# Fitting a nanobody to a bacterial TfoX N-terminal domain

This site on a bacterial TfoX N-terminal domain-containing protein mixes two kinds of chemistry. Nonpolar side chains from strands and helices lie beside arginines and glutamates, so a binder has to cover greasy surface without leaving buried charges unpaired.

Target sequence: MPVSESFRTYVLEQLDRAIPHVRAKDMFGGVGLYFTDIFFGIIFDDALYLKVNDFTRPHFEAYGMGPFKPYGEEGSSLQFYRVPEEILENPEALRDWAREALAVALEKKAMRIAAEKKRRRRTGR

Starting nanobody (VHH): QLQLVESGGGLVQAGGSMRLSCAASRNIEAFTMGWHRQAPGKQRELVAKIFIPIAEYADSVKGRFTISRDNTKNTVYLQMNSLKVEDTAVYYCAAEYIIQRQIYWGQGTQVTVSS

The two are predicted to dock like this:
Amino acid sequence: MPVSESFRTYVLEQLDRAIPHVRAKDMFGGVGLYFTDIFFGIIFDDALYLKVNDFTRPHFEAYGMGPFKPYGEEGSSLQFYRVPEEILENPEALRDWAREALAVALEKKAMRIAAEKKRRRRTGR
Amino acid sequence: QLQLVESGGGLVQAGGSMRLSCAASRNIEAFTMGWHRQAPGKQRELVAKIFIPIAEYADSVKGRFTISRDNTKNTVYLQMNSLKVEDTAVYYCAAEYIIQRQIYWGQGTQVTVSS
């Protein structure tokens, strides 16, 4: 079962306290979470997942949380990790974790833009 | 590496206004950008910080100072209105990369408010 309406509403209410104007976009099997055009989180199977990198992943793992697995072990994504319920229920903690995820997503966007400009210079000679 | 260069400081009369700028050497979108100040003989203190649209201010400057950013120019600003002699300090631009807890600092710009 993808996402219950009550869980979707609850998560969006909690996130609005942390980051104003979070948008929800229905996806196949779940809900994508955006700030402006920045994809930073997922609601799937009544759990919240946030974008991570190698520097941020450890504190998710310290809570015993694992990666997003929409299709089981073979379909797991190491770029999104589950948020523990105690973090989701704590507005101050969720704010920190959600802002961290958004910062990871913004950094990855900046890296893609920089890499694309460098490639265009090499090929556009 | 991230280099920060402040500008816009100087001498101003009490009650006046001044705008500080901080130019960054690269994209600052993922950073918490901030202004700190250090008066002679005092410790450096946070004045204002901004992450995306969310700004926070020290109580002593609320309603008088406004932090803003222009990500297309990699620049952050501090608009200072209703200046007081107590605002006299060296003002430092800061960029905090929350993911690694690393802070980058500018060289500072002097603001002197005369009575």

All structures and binding outcomes here are computed, not measured, and may be mistaken. Numbering is sequential along each chain and follows no antibody scheme. Each step applies a set of swaps to the baseline, the best design so far.

At the start, the binder's CDR2 loop lies against target Pro20, Phe35 and the helix running through Arg99 and Leu106. CDR1 meets that helix too, while CDR3 spans from it to target Phe55 and Thr56.

## Target Arg99 and the surrounding nonpolar surface

For the T32D/P53I variant, the interface is predicted to bind far better. Binder Thr32 has no stable contact, whereas Asp32 forms a salt bridge with target Arg99. Ile53 keeps proline's contact with target Phe35 and adds Thr36. Nearby, binder Ile52 gains target Ile38, Ile54 reaches target Phe35, and Glu56 pairs with target Arg95. Charge pairing and fuller packing may both contribute, and both swaps enter the baseline.

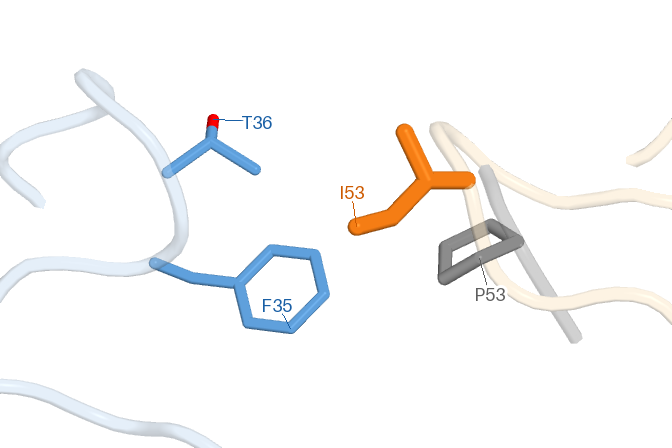
P53I beside target Phe35 and Thr36, with the old side chain gray, the new one orange and target residues blue. Throughout, dashed lines are the polar contacts of just the one model drawn; some don't hold up in repeat predictions, and the text doesn't count them.

With F51D/I98D/I99N, the binder is expected to hold the target far less firmly. In the baseline, these binder side chains cover target Phe55, Arg99, Leu102, Ala103 and Val104. The variant cannot be placed reliably, plausibly because polar groups are costly to bury on this largely nonpolar surface.

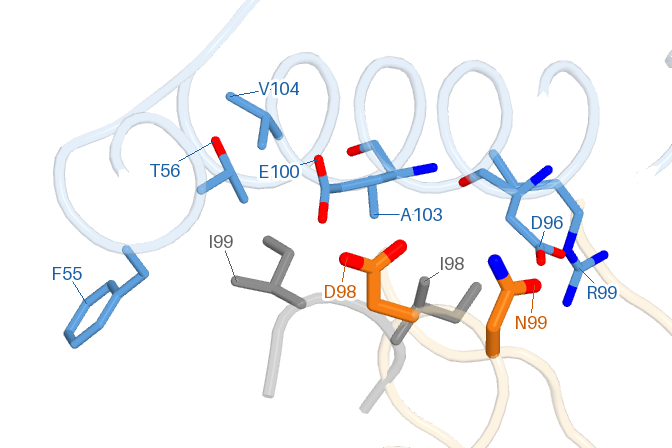
I99N and I98D laid onto the earlier pose, near target Phe55, Arg99, Glu100, Ala103 and Val104.

A30L/I52V/E56D against the baseline: a large predicted advantage to the baseline. The swaps enlarge the residue on target Ala103 and shorten those reaching the target's Phe35 patch and Arg95. No dependable pose emerges to show which change matters.

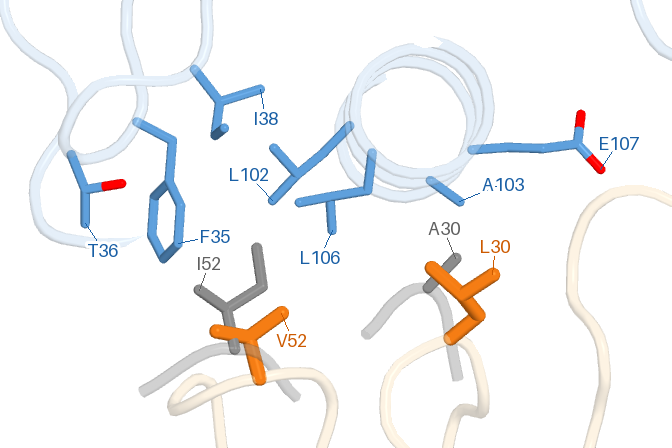
I52V and A30L with target Phe35, Ile38, Leu102, Ala103 and Leu106.

The I52V/Y97H variant comes out worse in predicted binding. Binder Ile52 touches target Phe35, Ile38, Leu102 and Leu106, but valine, one carbon smaller, retains only Phe35. His97 preserves tyrosine's hydrogen bond to target Glu107 without its packing. Thinner packing is a likely cause.

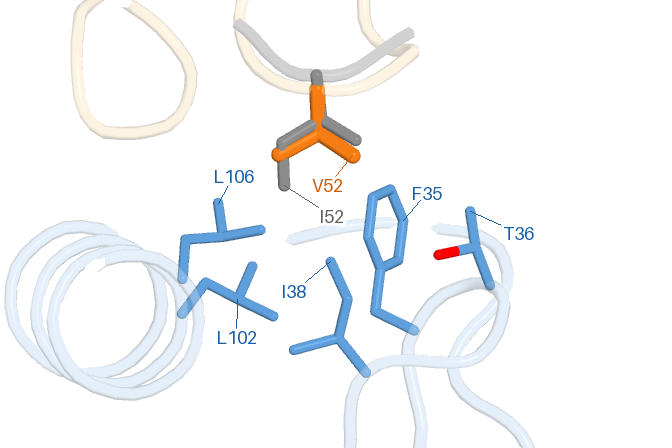
I52V among target Phe35, Thr36, Ile38, Leu102 and Leu106.

For I53P/I103L, the modelled interface binds far worse. Binder residue 103 makes no lasting contact in either form, which points toward the restored proline. Pro53 loses target Thr36, and its CDR2 neighbours lose contacts with target Phe35, Ile38 and Leu102. Position 53 may influence how the whole loop sits.

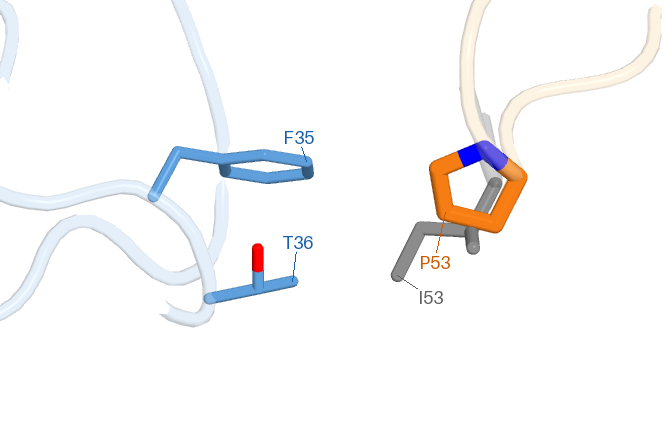
I53P beside target Phe35 and Thr36.

With D32L/I53E/I99L, the predicted hold is far weaker. The swaps remove the acid paired with target Arg99, put a charge beside target Phe35 and reshape the side chain on target Phe55, Ala103 and Val104. Without a trustworthy pose, any of them could be responsible.

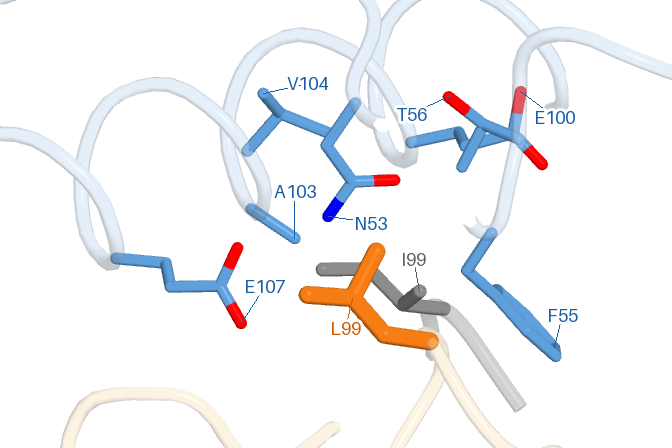
I99L near target Phe55, Thr56, Ala103 and Val104.

I53Y/E56W against the baseline: the computed advantage goes to the baseline. Binder Tyr53 still lies on target Phe35 and Thr36, but Trp56 finds no steady partner where glutamate pairs with target Arg95. The lost salt bridge is the simplest reading.

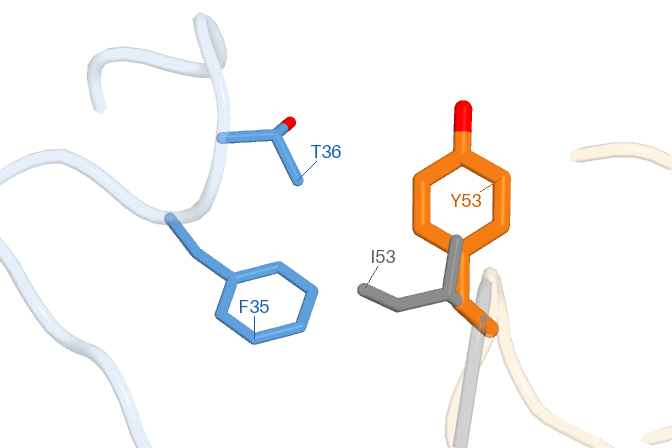
I53Y beside target Phe35 and Thr36.

The A30L/D32T variant is predicted to bind far worse. Binder Thr32 cannot supply the charge that pairs with target Arg99, and Leu30 needs more room than alanine beside target Ala103. Both explanations are tentative, since the variant's placement is uncertain.

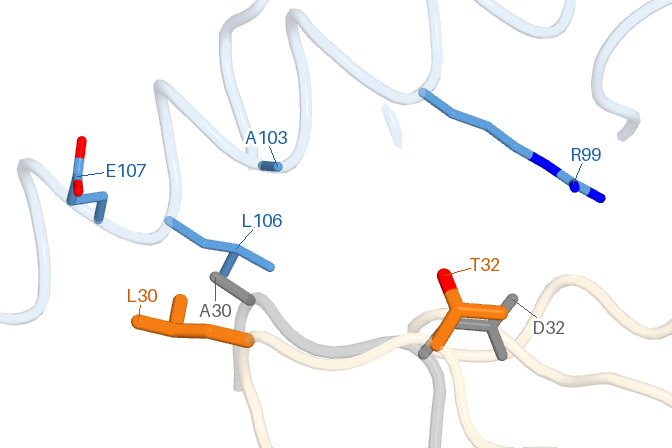
A30L and D32T with target Arg99, Ala103, Leu106 and Glu107.

For D32Y/Q100V, computed binding is far worse. Binder Tyr32 offers target Arg99 a hydrogen bond in place of a salt bridge, and binder Glu56 abandons target Arg95 for Arg99. Val100 packs against target Phe55, which glutamine only grazes, but this apparently cannot offset the reduced charge pairing.

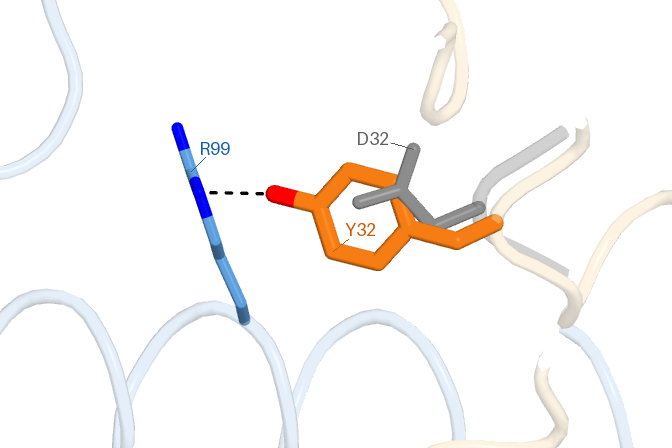
D32Y beside target Arg99.

## The target's helix face and the Ile19–Pro20 edge

With A30L/I54L/E56D, the binder is predicted to hold less firmly. Leu30 trades target Ala103 for Leu106 and Glu107, Leu54 adds target Ile19, and Asp56 keeps the bridge to target Arg95. Binder Lys49 also comes close to target Arg99. That repulsion or the shifted CDR1 contact could outweigh the added packing.

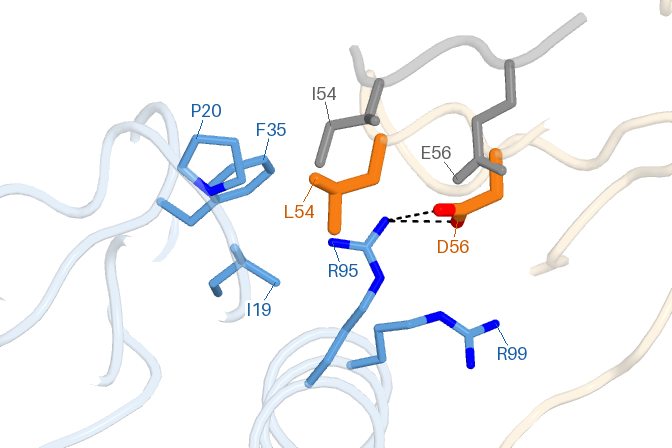
I54L and E56D with target Ile19, Pro20, Phe35, Arg95 and Arg99.

A30L/I53L against the baseline: the prediction strongly favors the baseline. Binder Leu30 again leaves target Ala103 for Leu106, Leu53 only brushes target Phe35 and Thr36, and Ile52 loses target Ile38. Leucine is about as greasy as isoleucine, so the looser contact at 53 suggests that shape matters.

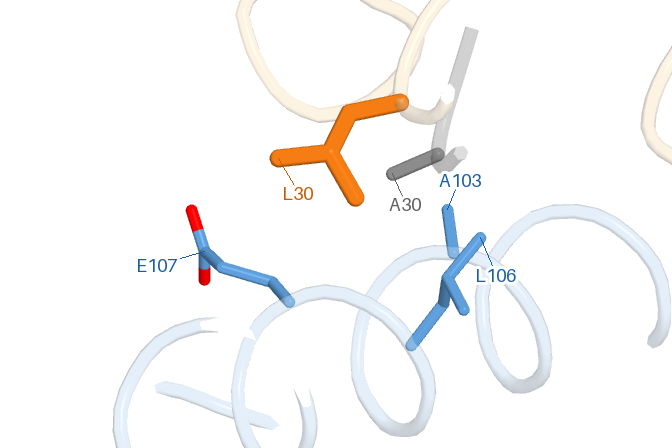
A30L near target Ala103, Leu106 and Glu107.

The A30E/F51W variant binds far worse in the model. Binder Trp51 keeps target Arg99 and reaches Ile19, but gives up Leu102 and Ala103. Glu30 also leaves target Ala103, lying against Leu106 and the like-charged Glu107. Both larger side chains seem to fit this helix less well.

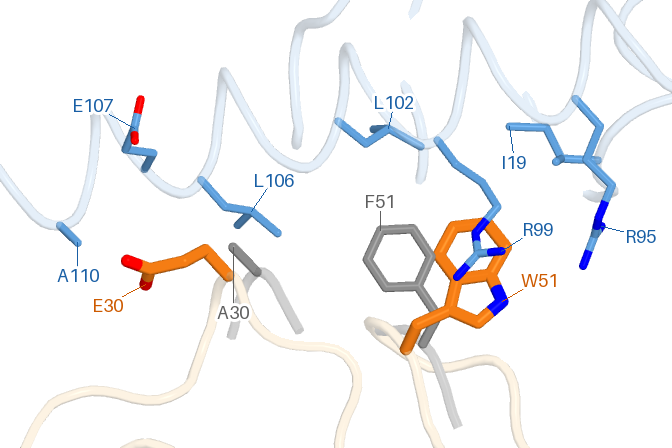
F51W and A30E with target Ile19, Arg99, Leu102, Leu106 and Glu107.

For I53T/I54Y/Y97N, predicted binding is about the same, and the baseline stays. Binder Thr53 only skims target Phe35 and Thr36, Tyr54 leaves Phe35 for a faint touch on target Arg95, and Asn97 loses the hydrogen bond to target Glu107. Binder Glu29 and Ala30 gain target Leu106, but the contacts do not readily explain the tie. Threonine's β-branched shape, shared with isoleucine, may help.

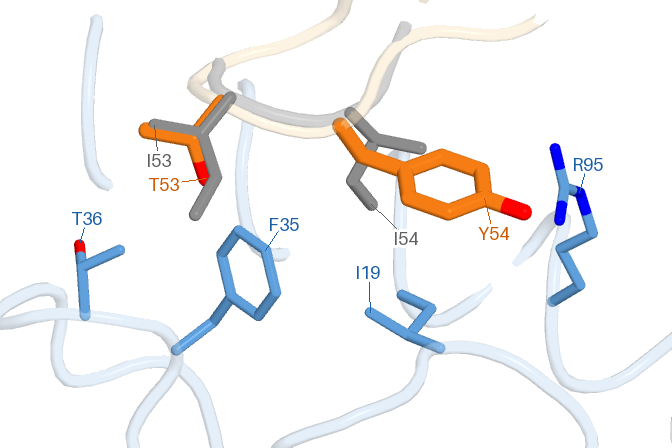
I53T and I54Y with target Ile19, Phe35, Thr36 and Arg95.

With A30L/D32T/Q100E, the expected hold is far weaker, and no reliable pose is found. This step repeats A30L/D32T, again removing an acidic partner of target Arg99, and adds an acid near target Phe55. The pair already fares badly, so little can be inferred about binder Glu100.

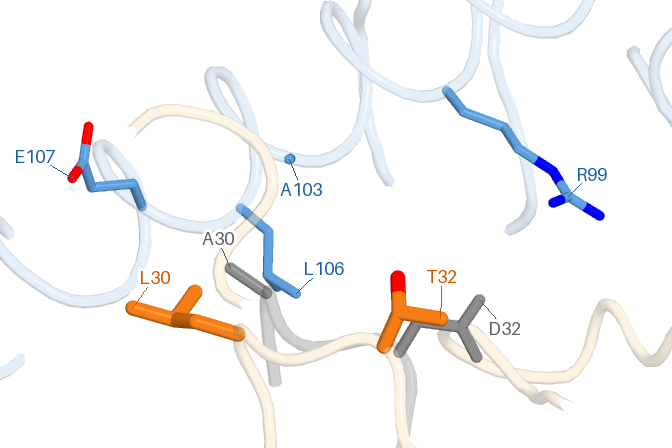
A30L and D32T near target Arg99, Ala103, Leu106 and Glu107.

## The target's Phe35 patch and Glu107 flank

I52Q/E56D against the baseline: a large computed advantage to the baseline. The variant has no convincing placement. Binder Asp56 can still reach target Arg95 in an earlier step, so suspicion falls more on Gln52, whose polar amide would face target Phe35, Ile38, Leu102 and Leu106.

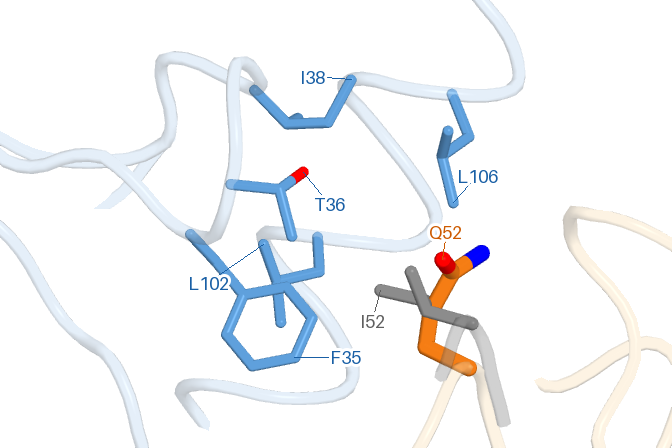
I52Q among target Phe35, Thr36, Ile38, Leu102 and Leu106.

The I54L/Y97D/Q100R variant is predicted to bind better. Binder Arg100 rests on target Phe55 and forms a salt bridge with Glu107, a double role suited to its long chain and charged tip. Asp97 gives up tyrosine's contacts with that glutamate. Leu54 adds target Pro20 to Phe35, and binder Ala30 gains target Leu106 and Glu107. The credit cannot be divided, and all three swaps join the baseline.

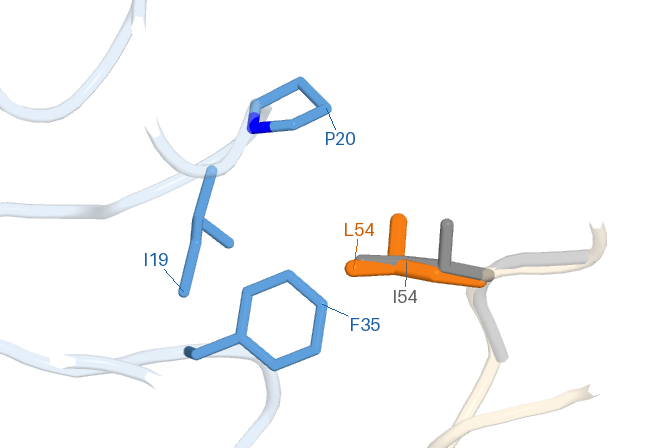
I54L beside target Ile19, Pro20 and Phe35.

For D32L/I52L, the modelled interface binds worse than this new baseline. Binder Leu52 keeps all of isoleucine's partners, but Leu32 loses target Arg99, and Glu56 switches to it from target Arg95. Binder Asp97 also approaches the like-charged target Glu107. The contacts suggest a mainly electrostatic cost.

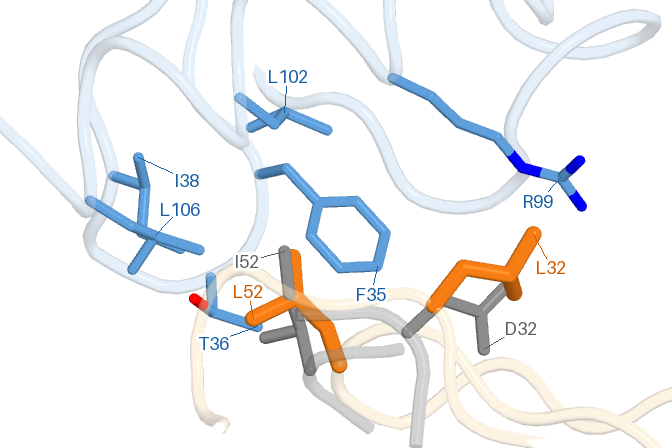
I52L and D32L with target Phe35, Ile38, Arg99, Leu102 and Leu106.

With D32T/I53L/R100Q, the binder is predicted to hold far less firmly. Its positions 32 and 100 lose their salt bridges to target Arg99 and Glu107, and Leu53 makes only glancing contact with target Phe35 and Thr36. Binder Glu56 picks up target Arg99, seemingly too little to compensate.

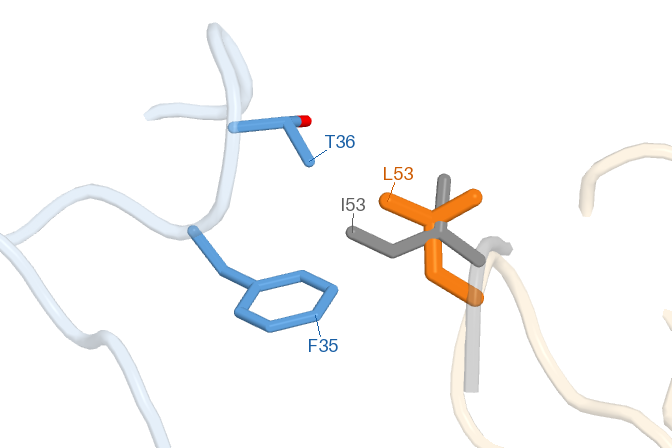
I53L beside target Phe35 and Thr36.

I53P/R100Q against the baseline: the baseline is far ahead in predicted binding. Binder Pro53 still touches target Phe35 and Thr36, and Gln100 still lies on target Phe55. Target Glu107, however, loses both its salt bridge and its contact with binder Ala30. That loss probably contributes, though proline may carry a backbone cost that contacts do not show.

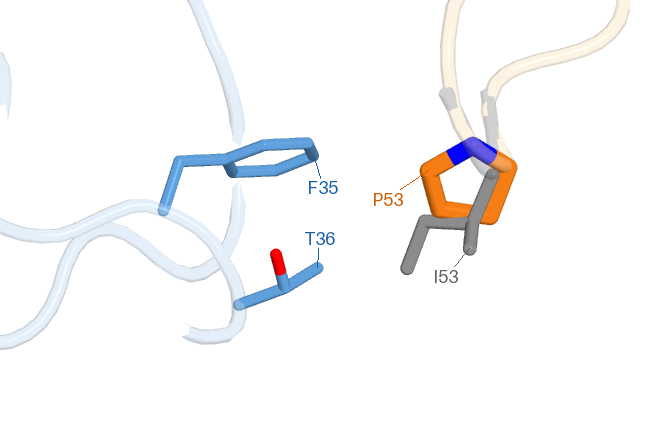
I53P with target Phe35 and Thr36.

## The whole interface

The best design carries T32D/P53I/I54L/Y97D/Q100R. It is predicted to bind far better than the start, with a confidently modelled interface.

Final sequence: QLQLVESGGGLVQAGGSMRLSCAASRNIEAFDMGWHRQAPGKQRELVAKIFIILAEYADSVKGRFTISRDNTKNTVYLQMNSLKVEDTAVYYCAAEDIIRRQIYWGQGTQVTVSS

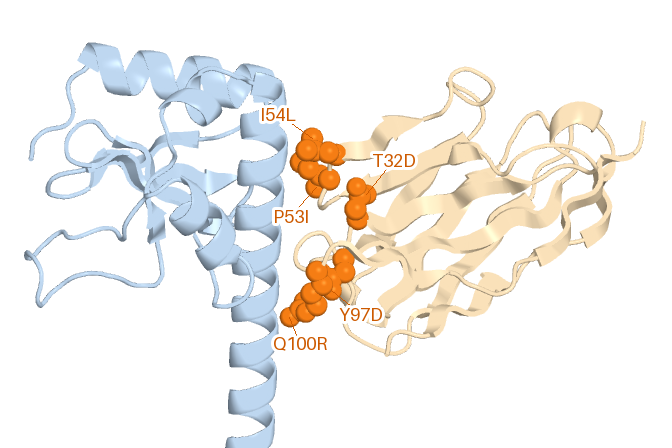
The final complex, with the target pale blue, the binder pale orange and side chains that differ from the start as orange spheres.

The predictions favor a nonpolar core, although every step combines swaps and single-position preferences remain inferences. Binder Phe51 covers target Arg99, Leu102 and Ala103, Ile52 spans target Phe35, Ile38, Leu102 and Leu106, and Ile99 lies on target Phe55, Ala103 and Val104. Isoleucine is favored at binder position 53, against target Phe35 and Thr36, and a small alanine at position 30. Binder positions 54 and 97 appear more tolerant.

Around that core, the predictions favor complementary charges: binder Asp32 for target Arg99, Glu56 for target Arg95 and Arg100 for target Glu107. Binder Glu29 also pairs with target Lys109 in the final model. They disfavor designs that remove the acid at binder position 32, enlarge residue 30, shorten residue 52, put proline or leucine at 53, or bring polar side chains into core positions 51, 52 and 99.